# Editing a minibinder against a bacterial acyl-CoA thioester hydrolase

The target is a bacterial acyl-CoA thioester hydrolase, an enzyme that cleaves acyl groups from coenzyme A. Its site consists of an exposed strand, the start of a helix and the surrounding loops. All structures and outcomes here are computed rather than measured, and real binding may differ.

Target sequence: MDNLKYRTAQIRVRYSETDQMGVVYHANYLSWFEVGRTDFLRASGLSYFELEQKGVLLPVIDAELSFKKPAKYDDVVEIRTSIAELTPVRLQFRYEIYRAADETLLVTGITKHVFANREFKPLRLPKLLPEVYQWLEEQLSI

Starting binder, 81 residues: EYTVRLRFEYYKSPDGEMMLEITVEVRDENGKVLDRAEIVVEVDGGNYSVFIFLIDGKVVVIIFDKDGNELDKVVLPIKKR

Structure prediction before any mutation:
Amino acid sequence: MDNLKYRTAQIRVRYSETDQMGVVYHANYLSWFEVGRTDFLRASGLSYFELEQKGVLLPVIDAELSFKKPAKYDDVVEIRTSIAELTPVRLQFRYEIYRAADETLLVTGITKHVFANREFKPLRLPKLLPEVYQWLEEQLSI
Amino acid sequence: EYTVRLRFEYYKSPDGEMMLEITVEVRDENGKVLDRAEIVVEVDGGNYSVFIFLIDGKVVVIIFDKDGNELDKVVLPIKKR
Repeated sequence: MDNLKYRTAQIRVRYSETDQMGVVYHANYLSWFEVGRTDFLRASGLSYFELEQKGVLLPVIDAELSFKKPAKYDDVVEIRTSIAELTPVRLQFRYEIYRAADETLLVTGITKHVFANREFKPLRLPKLLPEVYQWLEEQLSI
Repeated sequence: EYTVRLRFEYYKSPDGEMMLEITVEVRDENGKVLDRAEIVVEVDGGNYSVFIFLIDGKVVVIIFDKDGNELDKVVLPIKKR
């Protein structure tokens, strides 16, 4: 992701996310991806909530995570999020998660989404929100 | 070093409830499938959370409803012993 447009978010790994399940664990990688992509989209001037108000949902259809090293309790992790692919009906994000203290790469990942209406039927984003689609095109990280 | 892939399929039950099927697959660095599991849950209006954790050499995938109640959990142990 070094030569690509990306946005950064930071999260401290917390113990409290584990108490409800009777298992002690320190990290929730998919929720970290979600933080990264929601932060990325907000820069377009629209949150997920605002996109939904305009009739656009982004259901996930595929996720892939490559684990290099585990995050540990009380790490601060840096989540770098970029757009890997964009079509009128699909959006793919790429993620890299680093330990902020030493810049160790912990996890890489991809999520694939479709643009959908409230009935979970595909829609064409440039038809509904052409300015958002153009902004996303300008953020492509090829 | 391991890769985890999740595929998400959304469909309506005969009763009109939104269903989510998640296929979880763990692969080694060469792409060989080490384990696979399937989760099928009813989700309220498409609202759910999926948590994935790496604990003590295991991949744990947990699905929660919008209120934070656990709907299902799978554990995919990595066979390295």

The binder's first strand pairs with the target's strand through backbone hydrogen bonds, from binder Y2, V4, L6 and F8 to target F67, L65, A63 and I61, respectively. Its fourth strand, including V50 to I55, lies against target Y25 and A27 to L30. Each mutant is built on and compared with the working design, the best so far. Edits always refer to binder residues.

## The paired strands

F8L, in the first strand, is predicted to bind worse. Leucine keeps the backbone bond and the packing on target V60 and I61, but does not reach D62. Binder I55 gains target V23, while binder L6 and I52 lose their packing on target A63 and F67, respectively. The cost may lie in this loosening of other positions.

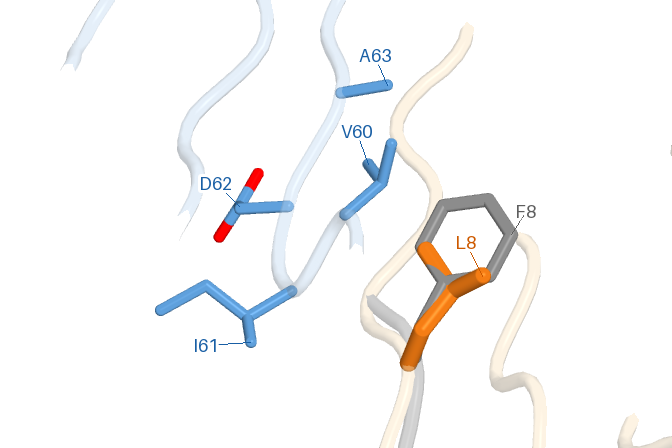
F8L beside target V60, I61, D62 and A63, with the old side chain gray, the new one orange and target residues blue. Only one of the repeated predictions is pictured each time, with dashes for its possible hydrogen bonds; a bond that most other predictions lack is treated as absent in the text.

With L6A and Y10R together, computed binding goes down sharply. Alanine keeps the backbone bond to target A63 but no longer packs on it. Arginine still touches target F120, yet lacks the tyrosine's contact with P59 and its hydrogen bond to the V60 backbone. Binder I52 also loses target Y29, L65 and F67. Either edit could be responsible.

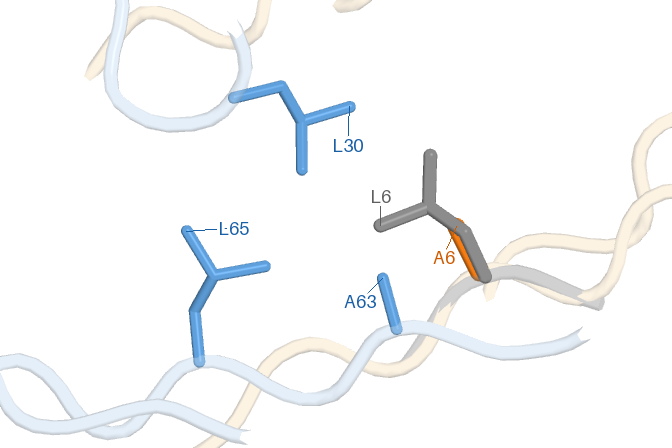
L6A with target L30, A63 and L65.

F8Y with V50T leaves predicted binding about the same. Tyrosine retains an aromatic ring against target V60 and I61, and threonine, shaped much like valine, still rests on target L30. The D62 contact disappears here too, so its loss alone is unlikely to explain F8L.

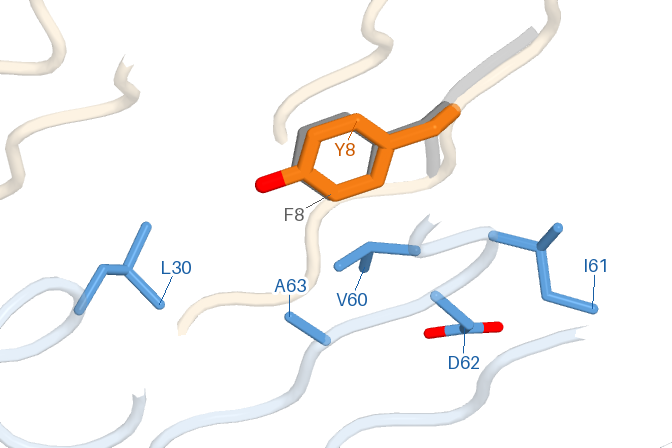
F8Y with target L30 and V60 to A63.

The modelled interface deteriorates greatly with F8S and F51M. The binder can no longer be placed reliably, so its new contacts are unknown. Serine is probably too small and polar to cover target V60 and I61, but the ring against target N28 is removed at the same time.

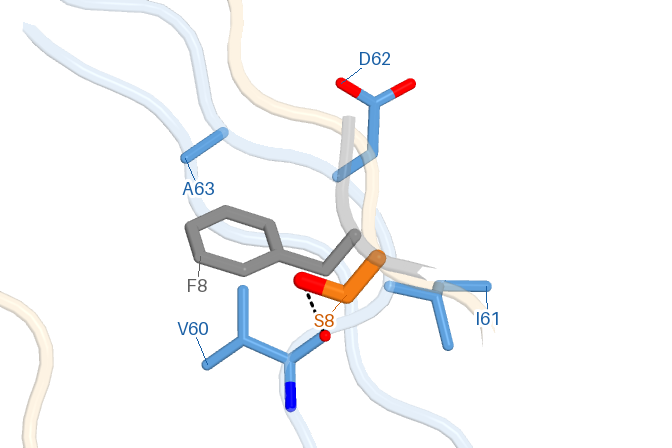
F8S with target V60 to A63.

V4Y is predicted to impair binding severely. Like valine, tyrosine bonds to the backbone of target L65 and packs on F67. However, binder Y2 loses its backbone bond to target F67, and binder L6 its packing on target A63. The bulky ring seems to disturb the strand pairing, despite new packing of binder R5 on target D62 and E64.

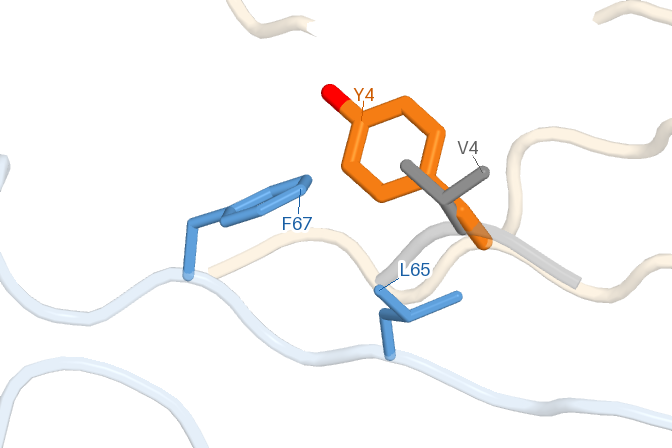
V4Y with target L65 and F67.

## The rim and the sheet contacts

K73V, in the sixth strand, makes little difference to computed binding. Neither side chain touches the target consistently. Binder R5 moves away from the like charge of target K112, and binder I52 loses target F67, with no clear net effect.

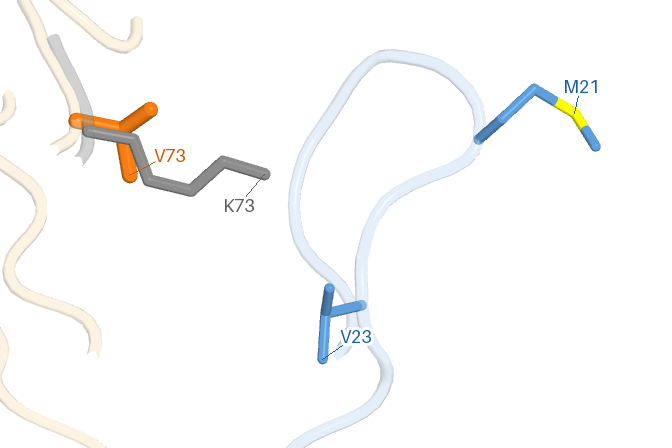
K73V with target M21 and V23.

F8L combined with V50Y is predicted to bind far worse. Leucine again goes with the loss of binder L6's packing on target A63 and binder I52's on target F67. Tyrosine touches target L30, as valine does. The drop exceeds that of F8L alone, suggesting that a large ring fits poorly at position 50, though the contacts do not show why.

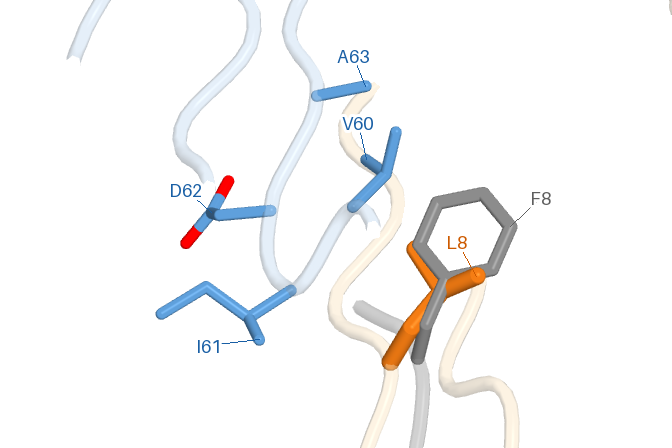
F8L with target V60 to A63.

Computed binding holds steady with I62V, in the fifth strand. The isoleucine has no lasting contact, whereas valine packs on target M21. This small hydrophobic addition at the rim apparently matters little.

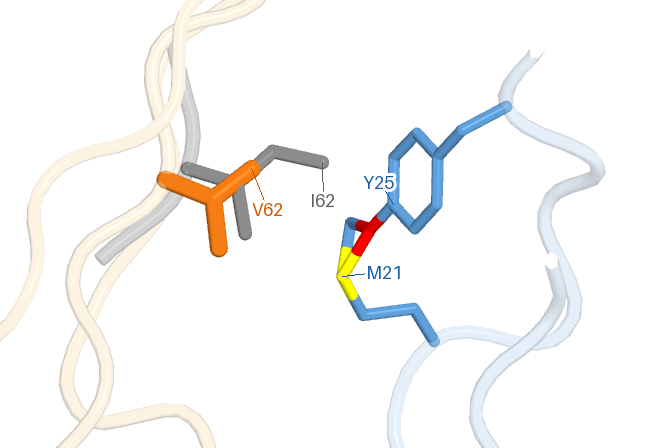
I62V with target M21 and Y25.

F8M with V50L also leaves the modelled interface about as good as before. Methionine covers target V60 and I61, and leucine takes over the contact with target L30. A ring is therefore not essential at position 8 in this pairing; flexible methionine may adapt where branched leucine cannot.

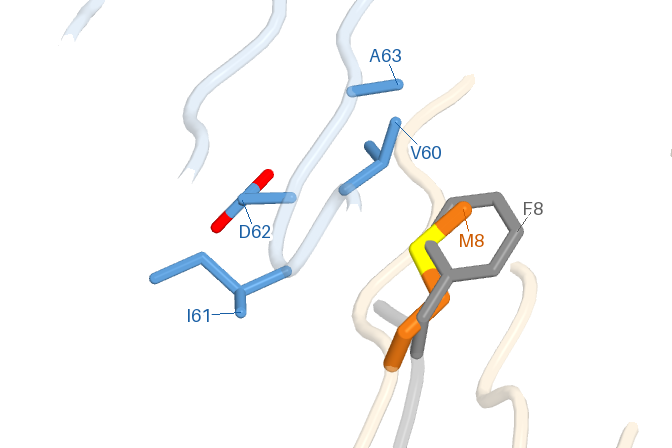
F8M with target V60 to A63.

F64K has no clear effect on predicted binding. This fifth-strand phenylalanine makes no consistent contact, and lysine only grazes target T18, which may be why a charge is tolerated. Binder I52 again loses target F67, a contact that looks dispensable.

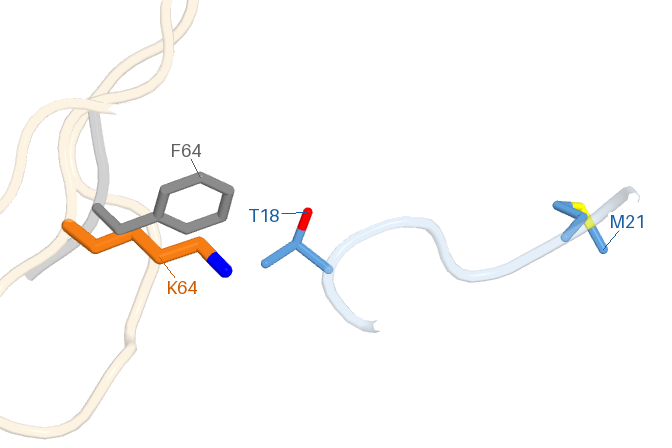
F64K with target T18 and M21.

R5F with F51T is predicted to bind about equally well. Position 5 gives up its salt bridge to target D62 and simply packs there, but also sheds the like-charge approach to target K112. Threonine keeps the packing on target N28 and adds a hydrogen bond to it, while binder E1 settles on target K68. Gains and losses may cancel.

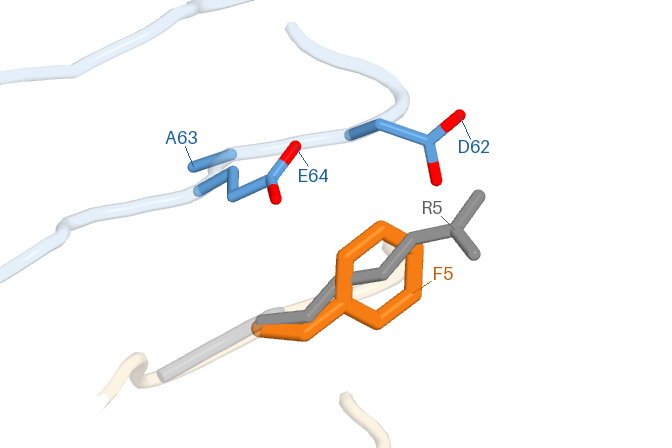
R5F with target D62, A63 and E64.

For E1S with F8L, computed binding goes down. At the binder's tip, serine packs on target K68, which glutamate only brushes. Yet binder L6 again loses its packing on target A63, and binder I52 loses target Y29 and F67. The result resembles F8L alone, with no sign of rescue by serine.

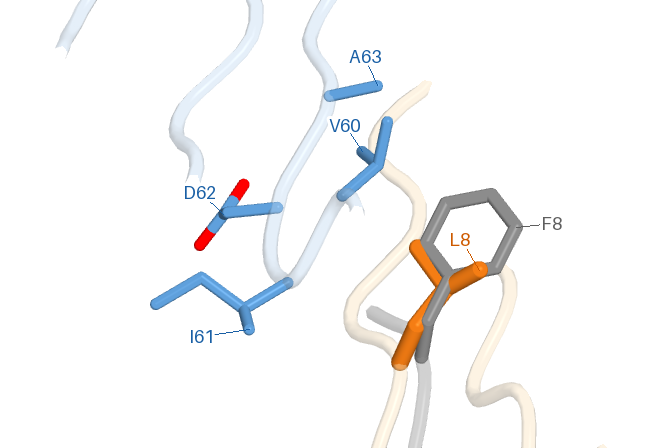
F8L with target V60 to A63.

## Around the target's helix

F51Y, in the fourth strand, leaves computed binding essentially unchanged. The ring still lies on target N28, and the added hydroxyl finds no hydrogen-bond partner on the target. Binder I52 loses target F67 without evident cost.

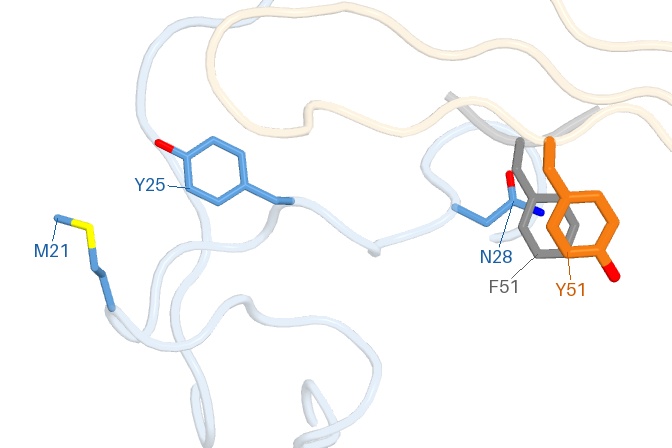
F51Y with target M21, Y25 and N28.

The modelled interface deteriorates with I52T. Isoleucine reaches a hydrophobic cluster of target Y29, L30, L65 and F67, whereas threonine packs only on L30. It keeps the backbone bond to Y29 and adds one to N28, and binder L6 and I62 pick up target L30 and Y25, respectively. These gains apparently cannot replace the lost nonpolar bulk.

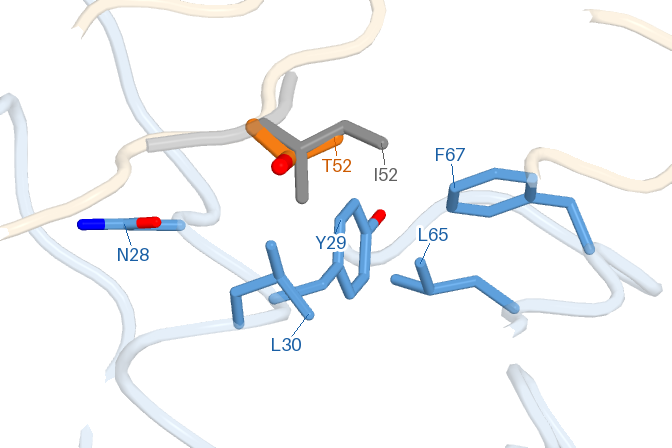
I52T with target N28, Y29, L30, L65 and F67.

F51E is predicted to improve binding, and this mutant becomes the working design. Glutamate packs on target N28, as phenylalanine does, and binder E1 gains packing on target K68. A carboxylate may suit the asparagine's polar amide, but the contacts leave the gain largely unexplained: the K68 contact also appears with R5F and F51T, without predicted benefit.

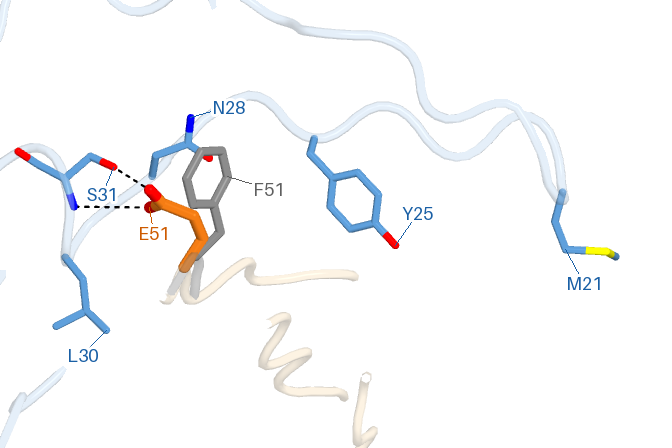
F51E with target M21, Y25, N28, L30 and S31.

Adding G46F and I52L makes computed binding go up, and both edits join F51E in the working design. The loop glycine only skims target F120, whereas phenylalanine packs on L57, P59 and F120, a hydrophobic patch well suited to a ring. In the F51E design, I52 packs on target L30 and L65; leucine packs on Y29 and L30 and makes backbone hydrogen bonds with N28 and Y29. Binder F8 loses target D62. Neither edit is tested alone, so the credit cannot be divided.

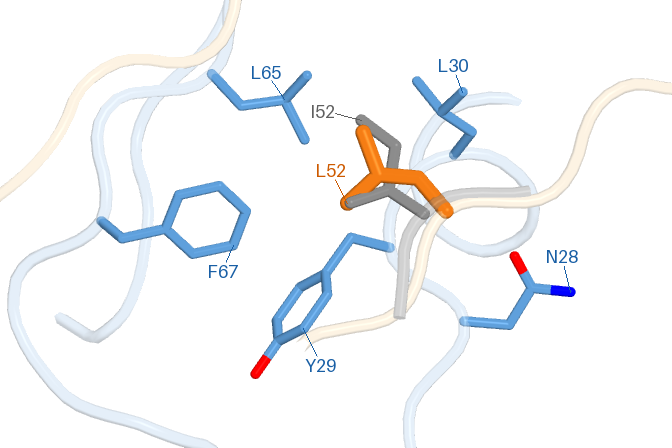
I52L with target N28, Y29, L30, L65 and F67.

L52E with L54V is predicted to bind much worse. Glutamate keeps both backbone bonds and touches target L30, but neither edited side chain packs on target Y29 any longer. Binder F53 also loses target A27 and N28, and binder V60 loses target Y25. A charge in the hydrophobic cluster is probably costly, although the shorter valine may contribute.

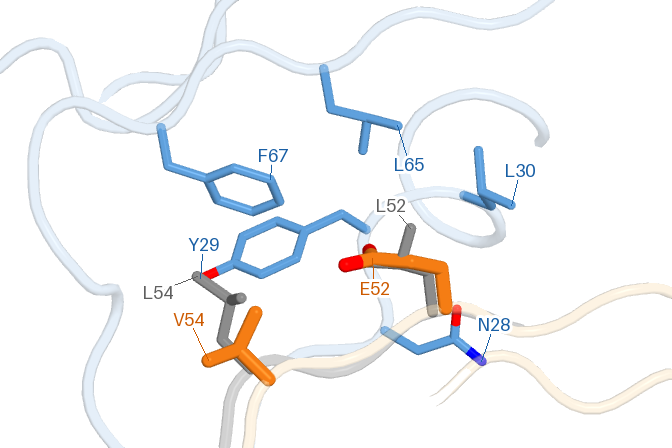
L52E and L54V with target N28, Y29, L30, L65 and F67.

L52A alone is predicted to impair binding. Alanine retains the backbone bond to target Y29 and the L30 contact, but loses the bond to N28 and the packing on Y29. Binder L54 slips off that ring as well. As with threonine, a small side chain seems to leave the cluster underfilled.

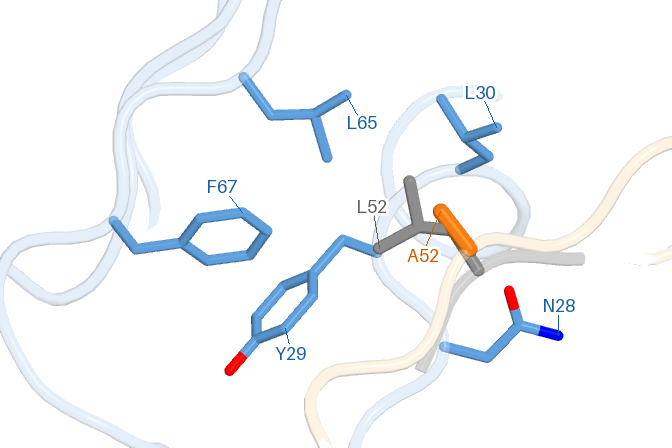
L52A with target N28, Y29, L30, L65 and F67.

With V4M and L6M, the modelled interface gets worse. Both methionines keep their backbone bonds, but position 4 stops packing on target F67, and position 6 shifts its side-chain contact from target A63 to L30. Binder Y10 loses target P59. The longer chains may fit this stretch less snugly, though their separate effects are unknown.

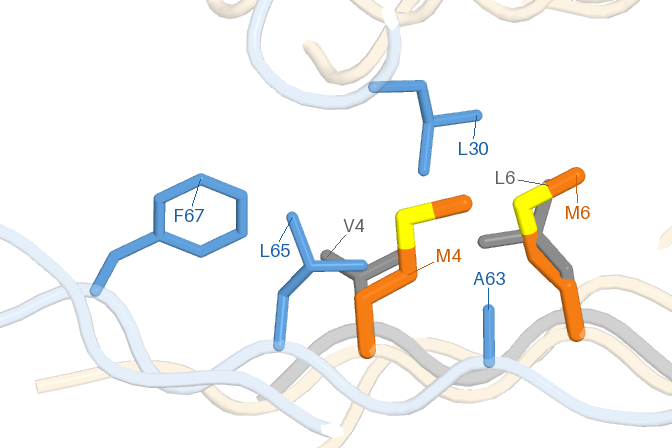
V4M and L6M with target L30, A63, L65 and F67.

## The interface as a whole

The best design overall carries G46F, F51E and I52L. It is predicted to bind better than the start, with a confidently modelled interface. In this complex, binder E51 hydrogen-bonds to target N28, and binder E1 and K73 form salt bridges with target K68 and D19, respectively.

Final sequence: EYTVRLRFEYYKSPDGEMMLEITVEVRDENGKVLDRAEIVVEVDGFNYSVELFLIDGKVVVIIFDKDGNELDKVVLPIKKR

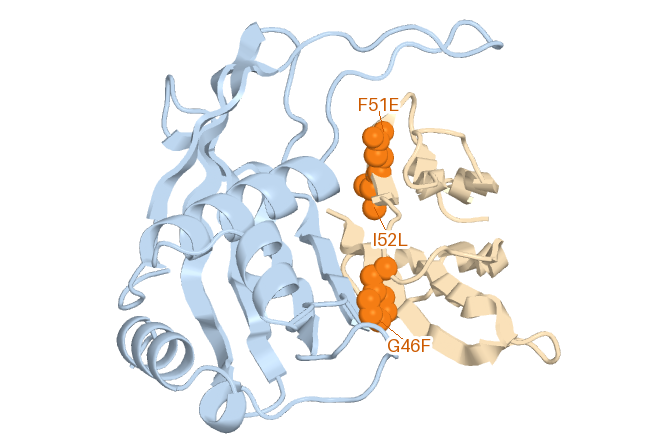
The final complex, with the target pale blue, the binder pale orange and the side chains that differ from the start as orange spheres.

The predictions favor a binder whose first strand stays paired with the target's I61 to F67 stretch. That pairing does best with compact valine at binder position 4, leucine at 6 packing on target A63, and phenylalanine at 8, where tyrosine and methionine also appear acceptable. Every placed mutant that loses the packing of position 6 on A63 is predicted to bind worse.

Beside the target's helix, they favor leucine or isoleucine at binder position 52, supported by L54 on target Y29 and F67, with glutamate at 51 facing target N28 and a modest side chain at 50. The best design also covers target L57, P59 and F120 with binder F46 and Y10, though neither ring is tested in isolation. Binder positions 62, 64 and 73 tolerate the edits tried.

The predictions argue against tyrosine at binder position 4, leucine at 8 and small side chains at 52. Less certainly, because these come in paired edits, they also disfavor serine at 8, a large ring at 50 and a charge at 52.